User: The most distinctive residue of this site is a methionine on a strand, a flexible nonpolar side chain with polar and charged neighbors. The target is the Htaa domain-containing protein from Microbacterium, and the binder is a 67-residue minibinder. Here are the starting sequences.
Target: MLLDTVLTWGFRTSFIRYVERDPQGRIHLDNGATRAGDRFTFPGASSLRGGEELRFAGTVAFVAHYGMLSLRFEDPLISRSGSSASLSVTDTEISTGRRTILALEGSRTSDDVITFESAVLTADGAELFLDSYPAGTPFEVPTVTRAPVRSERVS
Starting binder: MSRPRRLRIRAERAVSPDGEPRYNFFVEIEDDDGGSEESFIPSVPASSYARVARILERRARRYLAAQ

Modelled complex:
Amino acid sequence: MLLDTVLTWGFRTSFIRYVERDPQGRIHLDNGATRAGDRFTFPGASSLRGGEELRFAGTVAFVAHYGMLSLRFEDPLISRSGSSASLSVTDTEISTGRRTILALEGSRTSDDVITFESAVLTADGAELFLDSYPAGTPFEVPTVTRAPVRSERVS
Amino acid sequence: MSRPRRLRIRAERAVSPDGEPRYNFFVEIEDDDGGSEESFIPSVPASSYARVARILERRARRYLAAQ
Repeated sequence: MLLDTVLTWGFRTSFIRYVERDPQGRIHLDNGATRAGDRFTFPGASSLRGGEELRFAGTVAFVAHYGMLSLRFEDPLISRSGSSASLSVTDTEISTGRRTILALEGSRTSDDVITFESAVLTADGAELFLDSYPAGTPFEVPTVTRAPVRSERVS
Repeated sequence: MSRPRRLRIRAERAVSPDGEPRYNFFVEIEDDDGGSEESFIPSVPASSYARVARILERRARRYLAAQ
């Protein structure tokens, strides 16, 4: 499927710092994910206009404490219903399957940009963090944007 | 020749201001000469203790098998 959207997400800034403070801490990117500062970008894997599911590719993995902390966030998917939405990832660390990790509220769509007013960790998401963050913990709000169409300049 | 490192996981109970018992899990790597490094996974609620302990034990075994 042609990719014309991107997901930008910063997880939780304090978590990123926690991993990076560990001398053994590492953050790995794979399958098209990229990073700028404290924000990670996942390329769109499919995009349905007006659709309720937005699929993205890429992996962000956090490893710390000799692998005792090991989190993988693979192939994010945003599912929308009205002003509510969820973000899920493929989980290969705790159990096999799709795991909803964020509850998103206040969805708005404007000129091919989807934003949310809030993002909180779900109970299923908290399991990935070994319950060190409880369900309801605020996380960075993800943003979905359409990749710019390359334009030719005529001058 | 690489030496096996000893990995130990322990938990210490922490006092929570809201009354829910919590545990800090400590991961210790110990050299043959008794030197050690320590890192920890903070603030795991008591209701999650058994599950988190099992996950950490599995991960510790994975680490040691890769040495």
What meets that methionine, and what surrounds it?

Model: The methionine is the target's Met68. Five binder residues pack against it: Val27 on strand 2, Ile41 on strand 3, and Leu56, Arg59 and Ala60 on the helix. Arg59 also hydrogen-bonds to the backbone of the target's Met68 and Ser70 and forms a salt bridge with its Glu93. To one side, the target's Tyr66 meets the binder's Ile29, Glu37 and Tyr63. To the other, its Leu130 meets Ile41, Val52 and Ile55, and its Asp131 meets Pro45, Ser48 and Arg51. All of this, the binding outcomes included, is computed from modelled structures and not measured, so read every effect as a prediction.

User: The first candidate is P45R. Pro45, on strand 3 of the binder, packs on the target's Asp131. Does P45R hurt the binder's predicted binding?

Model: Yes, the predicted binding is worse, so the working design keeps Pro45. Arg45 only grazes the target's Asp131 and Pro134, despite carrying a charge opposite to the aspartate's. Arg59 also loses its salt bridge with the target's Glu93, and that loss may account for the drop.

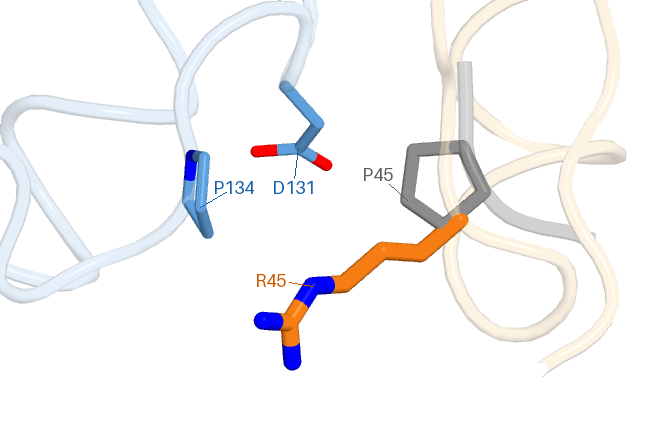
P45R with the target's Asp131 and Pro134; the old side chain is gray, the new one orange and the target's residues blue. The close-ups each come from a single predicted structure, whose polar contacts are dashed; a bond that most other predictions lack is treated as absent in the text.

User: Next, V27S and S39H together. Val27, on strand 2, packs on the target's Met68. Ser39, on strand 3, hydrogen-bonds to the target's His65 and packs on it. Quick question: does the pair make the binder bind the target better?

Model: No, predicted binding stays about the same, and the working design is unchanged. Ser27 makes only slight contact with Met68, but the binder's Leu7 and Ile9 now pack there. His39 keeps the hydrogen bond to His65 and adds packing on Tyr66. Ile41 and Pro42 give up some contacts nearby, so the gains and losses probably offset each other.

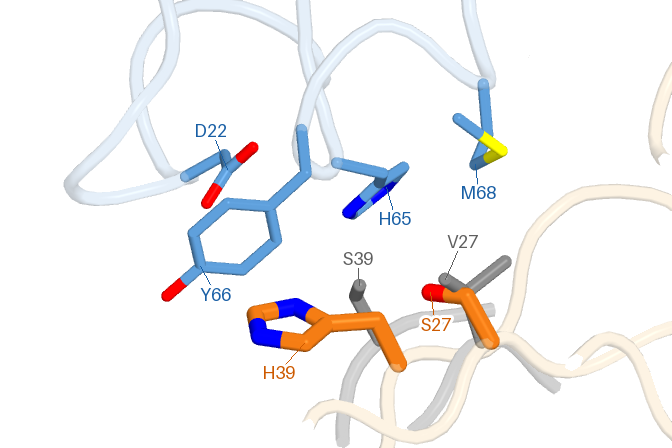
V27S and S39H, with the target's Asp22, His65, Tyr66 and Met68.

User: Now L7H with E37F. Leu7, on strand 1, makes only light contact with Met68, while Glu37, on strand 3, hydrogen-bonds to the target's Tyr66. What's the predicted binding outcome?

Model: No meaningful shift, so neither mutation is carried forward. His7 has no lasting contact with the target. Phe37 trades the hydrogen bond for packing on Tyr66, a plausible swap because both rings are aromatic.

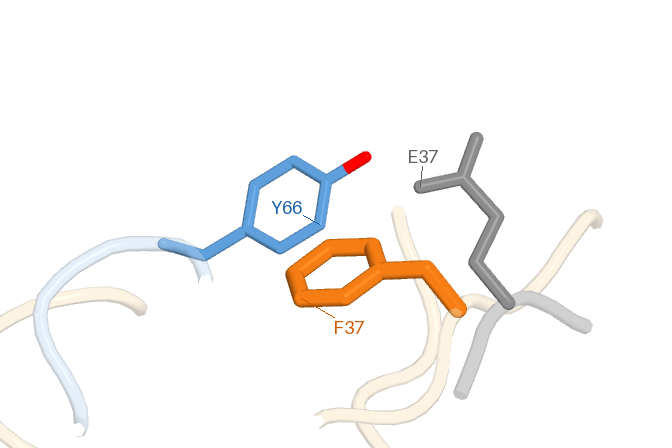
E37F beside the target's Tyr66, with the old binder laid onto the new pose.

User: Categorise I41V plus R62E by predicted effect: affinity-enhancing, affinity-reducing or affinity-neutral. Ile41, on strand 3, packs on the target's Met68 and Leu130. Arg62, on the helix, lightly touches its Gly67, Ser70 and Glu93.

Model: Affinity-neutral, as predicted, and the working design stays as it was. Val41 now packs on the target's His65 in place of Met68 and Leu130, and Pro42 loses its backbone hydrogen bond to Ser132. Glu62 has no steady contact, which may reflect its negative charge sitting near the target's Glu93. The pair alone can't show what each mutation contributes.

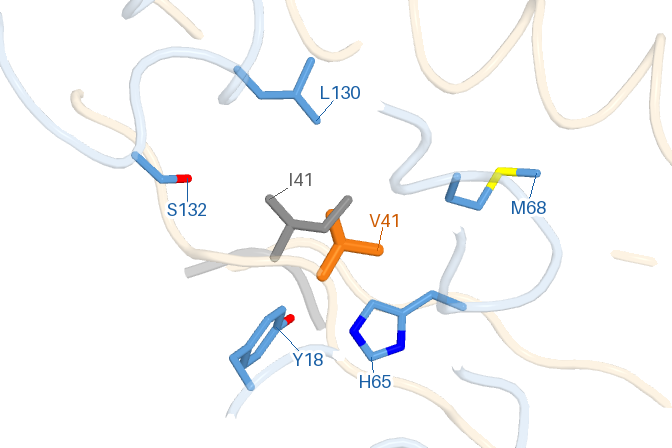
I41V, with the target's Tyr18, His65, Met68, Leu130 and Ser132.

User: Back to position 37 with E37Q alone. Glu37 still hydrogen-bonds to Tyr66. Does E37Q hurt the binder's predicted binding?

Model: No, predicted binding is essentially unchanged, and Glu37 stays. Gln37 keeps the hydrogen bond to Tyr66 and packs on it as well. Glutamine is about the same size and still polar, so the negative charge seems to matter little here.

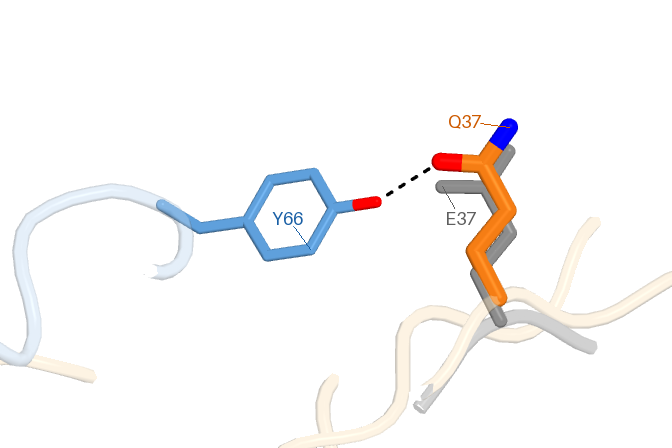
E37Q beside the target's Tyr66.

User: The next candidate joins F40M and R59D. Phe40, on strand 3, uses its backbone to hydrogen-bond with the target's Tyr18 and His65. Arg59, on the helix, packs on Met68 and Ser70, hydrogen-bonds to their backbone and forms the salt bridge with Glu93. Does the pair make the binder bind the target better?

Model: No, it is predicted to bind far worse, and the working design keeps both old residues. The model reaches no trustworthy pose, so the new contacts can't be read. A likely problem is Asp59, which would put a negative charge near the target's Glu93 where a positive one had been. F40M changes at the same time, so the blame can't be fully assigned.

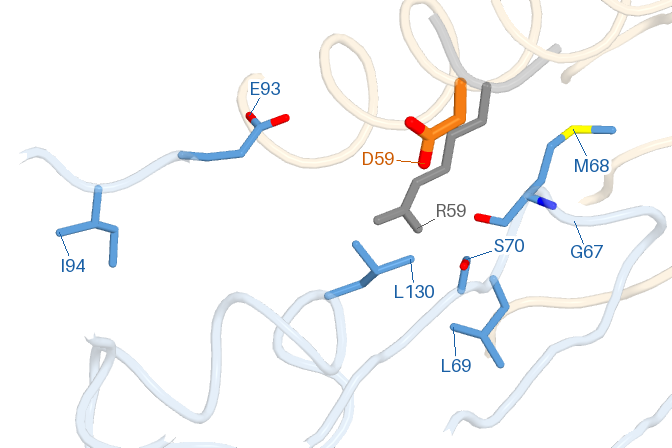
R59D, with the target's Gly67, Met68, Leu69, Ser70, Glu93, Ile94 and Leu130.

User: What's the predicted binding outcome of L56D with R59F? Leu56, on the helix, packs on Met68, and Arg59 makes the contacts just described.

Model: A large reduction, so the pair is dropped. Again there is no reliable pose to read. One mutation places a charge where a nonpolar side chain met Met68, and the other removes the charge that paired with Glu93. Either could be costly, and this candidate doesn't separate them.

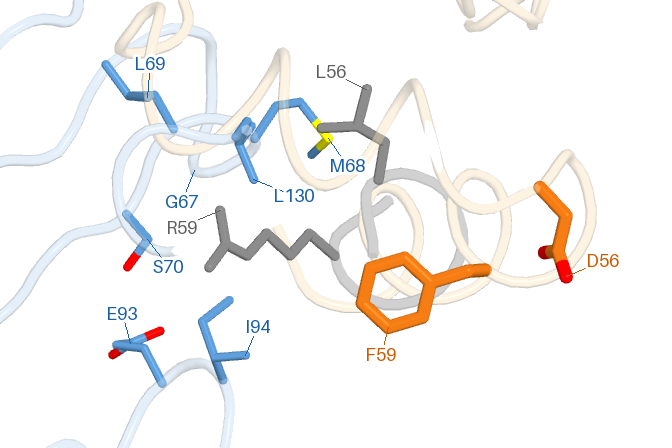
R59F and L56D, laid onto the earlier design's pose, with the target's Gly67, Met68, Leu69, Ser70, Glu93, Ile94 and Leu130.

User: Categorise V44I by predicted effect: affinity-enhancing, affinity-reducing or affinity-neutral. Val44, on strand 3, only brushes the target's Leu130 and Ser132.

Model: Affinity-neutral by prediction, and Val44 stays. The larger Ile44 does pack on both Leu130 and Ser132. Meanwhile, Arg51 on the helix stops packing on the target's Glu127, which may cancel the benefit.

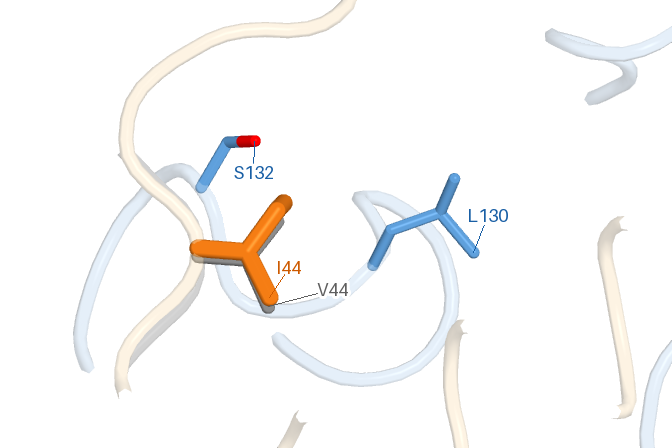
V44I, with the target's Leu130 and Ser132.

User: Position 37 again, this time E37W. Glu37 has its hydrogen bond to Tyr66. Does E37W hurt the binder's predicted binding?

Model: No, predicted binding is essentially unchanged, though the working design keeps Glu37. Trp37 settles into no steady contact with the target, so even the hydrogen bond to Tyr66 is gone. That suggests this bond adds little to the predicted affinity.

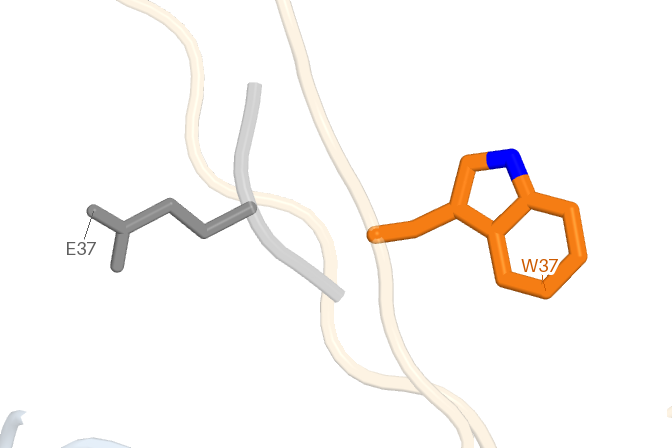
E37W, with the old binder laid onto the new pose; no target residue is close enough to be drawn.

User: Now S39H and R59H together. Ser39 hydrogen-bonds to His65 and packs on it, and Arg59 holds Met68, Ser70 and Glu93. Does the pair make the binder bind the target better?

Model: No, the prediction is far worse binding, and neither mutation is kept. The pose is too uncertain to give contacts. S39H was tolerated alongside V27S, so suspicion falls on R59H. Histidine is shorter than arginine and often uncharged, making it a poor stand-in beside Glu93.

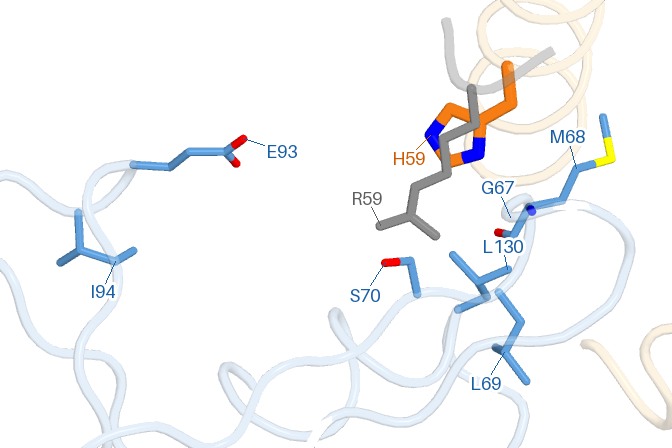
R59H, with the target's Gly67, Met68, Leu69, Ser70, Glu93, Ile94 and Leu130.

User: R59N changes Arg59 alone. The arginine packs on Met68 and Ser70, hydrogen-bonds to their backbone and pairs with Glu93. What's the predicted binding outcome?

Model: A large reduction, and Arg59 stays. Here the contacts can be read. Asn59 still packs on Met68 and hydrogen-bonds to its backbone, but everything with Ser70 and Glu93 is lost. Asparagine is shorter and uncharged, which fits those losses. With no other mutation present, the predicted drop belongs to this position.

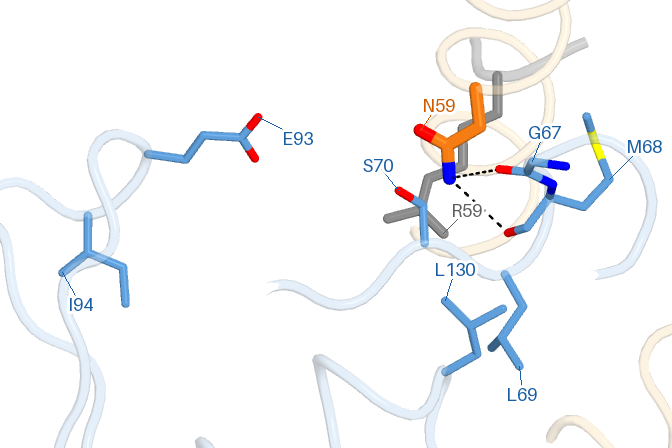
R59N, with the target's Gly67, Met68, Leu69, Ser70, Glu93, Ile94 and Leu130.

User: Categorise I9V plus R59W by predicted effect: affinity-enhancing, affinity-reducing or affinity-neutral. Ile9, on strand 1, has no steady contact with the target, and Arg59 has its full set.

Model: Affinity-reducing, and strongly so by prediction, which leaves the working design alone. No dependable pose emerges. Tryptophan is large but has no positive charge for Glu93, so bulk alone probably doesn't replace arginine. I9V is a mild change, but its share isn't isolated.

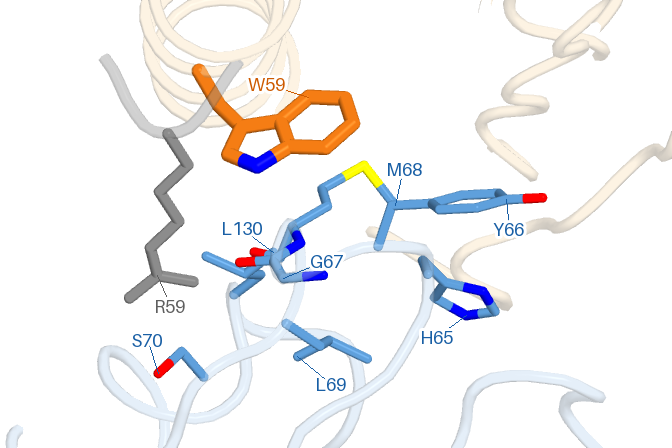
R59W, with the target's His65, Tyr66, Gly67, Met68, Leu69, Ser70 and Leu130.

User: R59P also changes only Arg59, with the same contacts at stake. Does R59P hurt the binder's predicted binding?

Model: Yes, it is predicted to hurt binding badly, and the arginine is kept. The model gives no pose worth reading. Proline has neither the charge nor the reach of arginine, and it tends to disrupt helices, so the binder's own fold may suffer too.

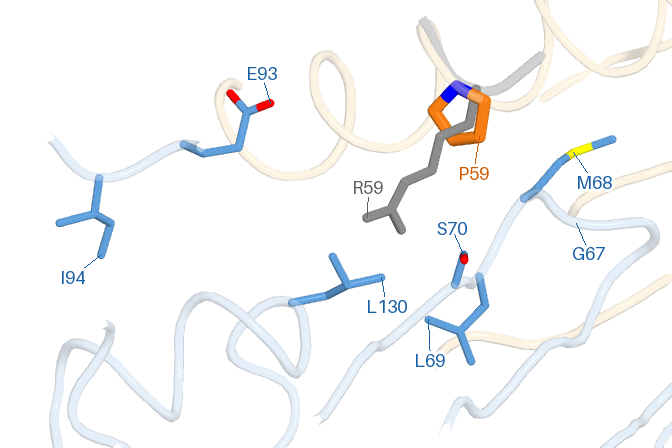
R59P, with the target's Gly67, Met68, Leu69, Ser70, Glu93, Ile94 and Leu130.

User: One helix position further on is Ala60, which packs on Met68. Does A60M make the binder bind the target better?

Model: No, predicted binding stays about the same, so Ala60 stays. Met60 packs on the same methionine. The longer nonpolar side chain fits the chemistry, but it reaches no new target residue, which may be why nothing is gained.

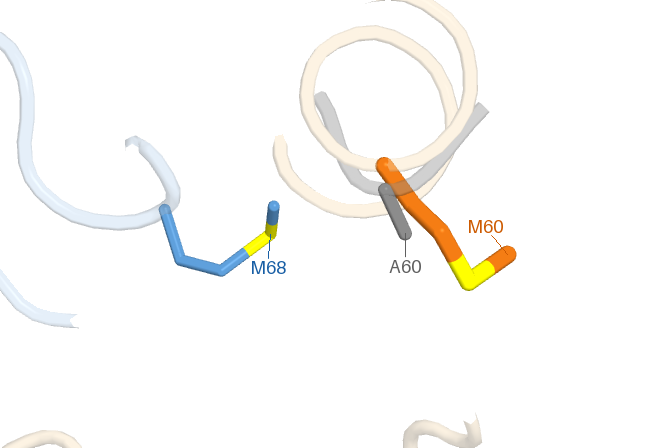
A60M beside the target's Met68.

User: Now I41V without R62E. Ile41 packs on Met68 and Leu130. What's the predicted binding outcome?

Model: An improvement, so I41V joins the working design. Val41 packs on the target's His65 and Met68, the binder's Ile9 now packs on Met68, and Pro42 packs on Leu130. Some contacts go: Pro42 loses Tyr18 and its backbone bond to Ser132, and Arg51 loses its packing on Glu127. The contacts don't clearly explain a net gain. Since I41V with R62E was neutral, the comparison suggests that R62E cancelled the benefit.

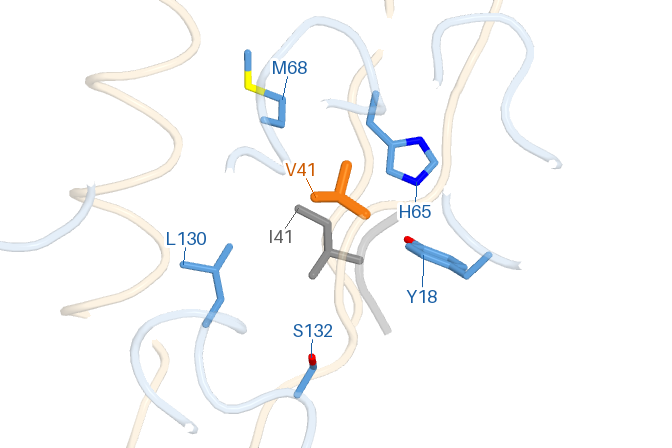
I41V, with the target's Tyr18, His65, Met68, Leu130 and Ser132.

User: With Val41 in place, categorise P4V by predicted effect: affinity-enhancing, affinity-reducing or affinity-neutral. Pro4 lies in a loop near the start of the binder and has no steady contact with the target.

Model: Affinity-enhancing, as predicted, and P4V is carried forward. Val4 packs on the target's Tyr66. A nonpolar side chain against that aromatic ring is a reasonable source of the gain.

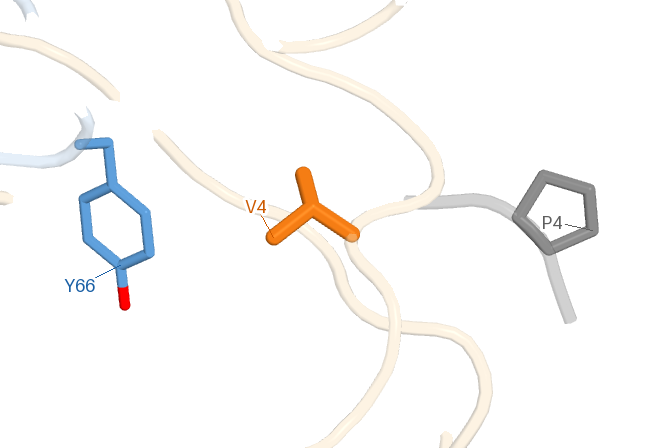
P4V beside the target's Tyr66, with the old binder laid onto the new pose.

User: Next come V4A and E37M. Val4 packs on Tyr66, and Glu37 now both hydrogen-bonds to Tyr66 and packs on it. Does the pair hurt the binder's predicted binding?

Model: Yes, predicted binding is far worse, and the working design keeps Val4 and Glu37. Ala4 has no steady contact, while Met37 packs on Tyr66 without the hydrogen bond. Ile29 also leaves Tyr66, Ile9 leaves Met68, and Val41 loses a backbone hydrogen bond to Tyr18. A few new contacts form around Met68, Leu130 and Ser132, evidently without making up for it. Alanine's small size may explain the lost contact at position 4, but the two mutations can't be separated here.

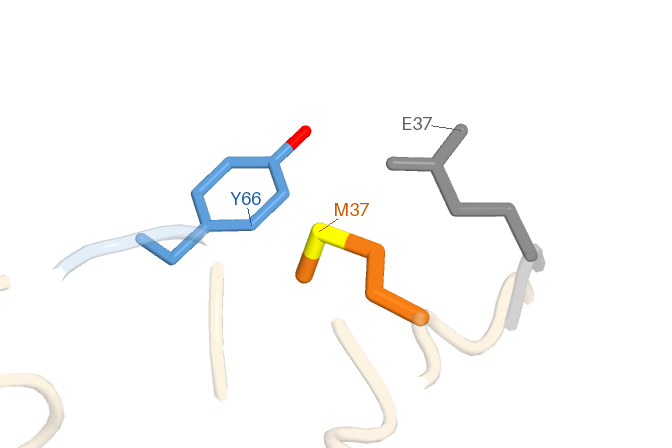
E37M beside the target's Tyr66.

User: Now F40Q and P42V, both on strand 3. Phe40 makes a backbone hydrogen bond to His65, and Pro42 barely reaches Leu130 and Ser132. Does the pair make the binder bind the target better?

Model: Yes, predicted binding goes up, and both mutations enter the working design. Gln40 makes backbone hydrogen bonds to Tyr18 and His65, and Val42 packs on Leu130 and Ser132. Nonpolar Val42 against Leu130 is a sensible match, but the credit belongs to the pair, since neither mutation is tested alone.

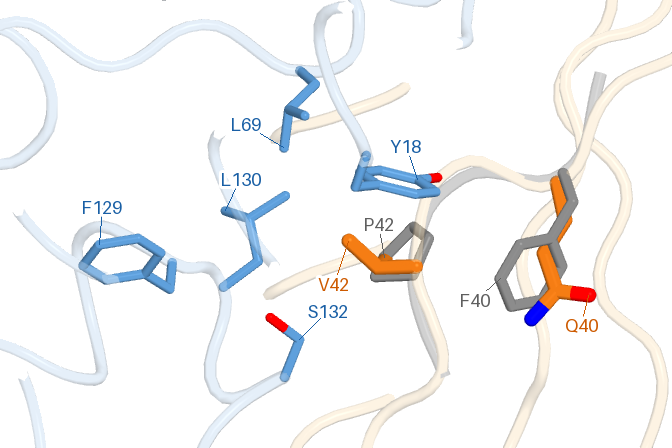
P42V and F40Q, with the target's Tyr18, Leu69, Phe129, Leu130 and Ser132.

User: Then V44A with Y63F. Val44 lightly touches Leu130 and Asp131, and Tyr63, on the helix, packs on Tyr66. What's the predicted binding outcome?

Model: No meaningful shift, so neither is adopted. Ala44 keeps the same light touch and Phe63 still packs on Tyr66, which suggests the ring matters more there than tyrosine's hydroxyl. Ile55 gains packing on the target's Ile94, while Val4 loses its contact with Tyr66.

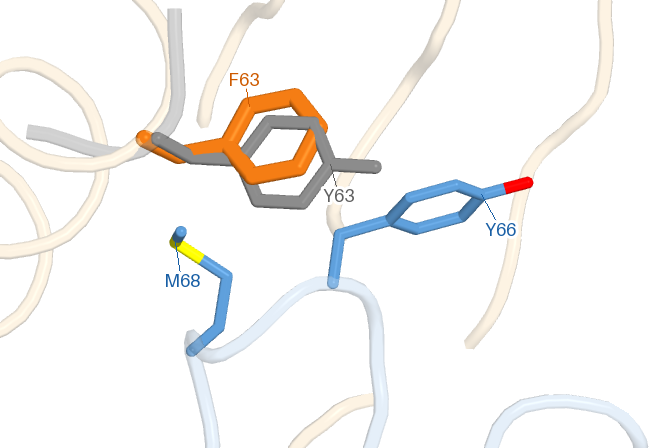
Y63F, with the target's Tyr66 and Met68.

User: Which design stands as the overall best?

Model: The one carrying I41V, P4V, F40Q and P42V. It is predicted to bind far better than the starting design, with a confident modelled interface, though whether it really binds is unknown.
Final binder: MSRVRRLRIRAERAVSPDGEPRYNFFVEIEDDDGGSEESQVVSVPASSYARVARILERRARRYLAAQ

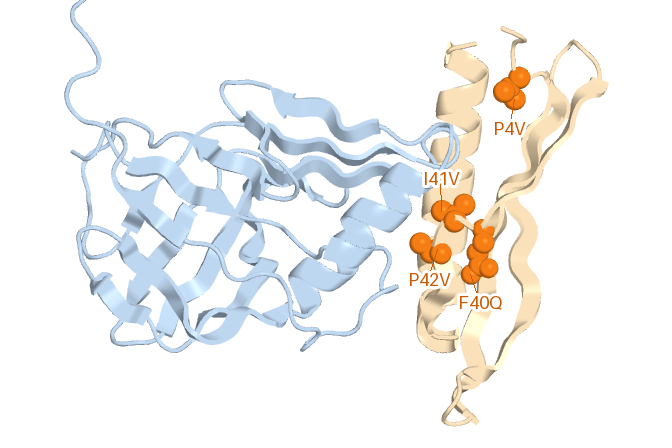
The whole final complex, target pale blue and binder pale orange, with the side chains that differ from the start as orange spheres.

User: So what does this target want from a binder?

Model: Above all, the predictions favor an arginine at position 59. It is the one side chain that packs on Met68 and Ser70, hydrogen-bonds to their backbone and pairs with Glu93. Asparagine and proline, each tested alone, are predicted to be far worse. So are the candidates with aspartate, phenylalanine, histidine or tryptophan there, though each carried a second mutation.

Around Met68, they favor nonpolar side chains: Leu7, Ile9, Val27, Val41, Leu56 and Ala60. Single positions can be forgiving, since V27S and L7H each sat in a neutral pair and A60M was neutral alone. A charge at position 56 looks risky, though L56D was only seen with R59F.

Against Tyr66, a nonpolar Val4 is favored over proline, and an aromatic residue suits position 63. Position 37 is tolerant: glutamine and tryptophan alone are neutral, as is phenylalanine beside L7H. Methionine appeared only in the poor pair with V4A.

Toward Leu130 and Asp131, the final model has Val42, Val52 and Ile55 on the leucine, and Pro45, Ser48 and Arg51 at the aspartate. Of these, Val52, Ile55, Ser48 and Arg51 were never varied, so their importance is inferred from contacts alone. Proline is favored over arginine at 45, a reminder that an opposite charge nearby doesn't guarantee a useful salt bridge.

What to avoid, on these predictions, is giving up Arg59, or adding negative charge near Glu93, as R59D and probably R62E do.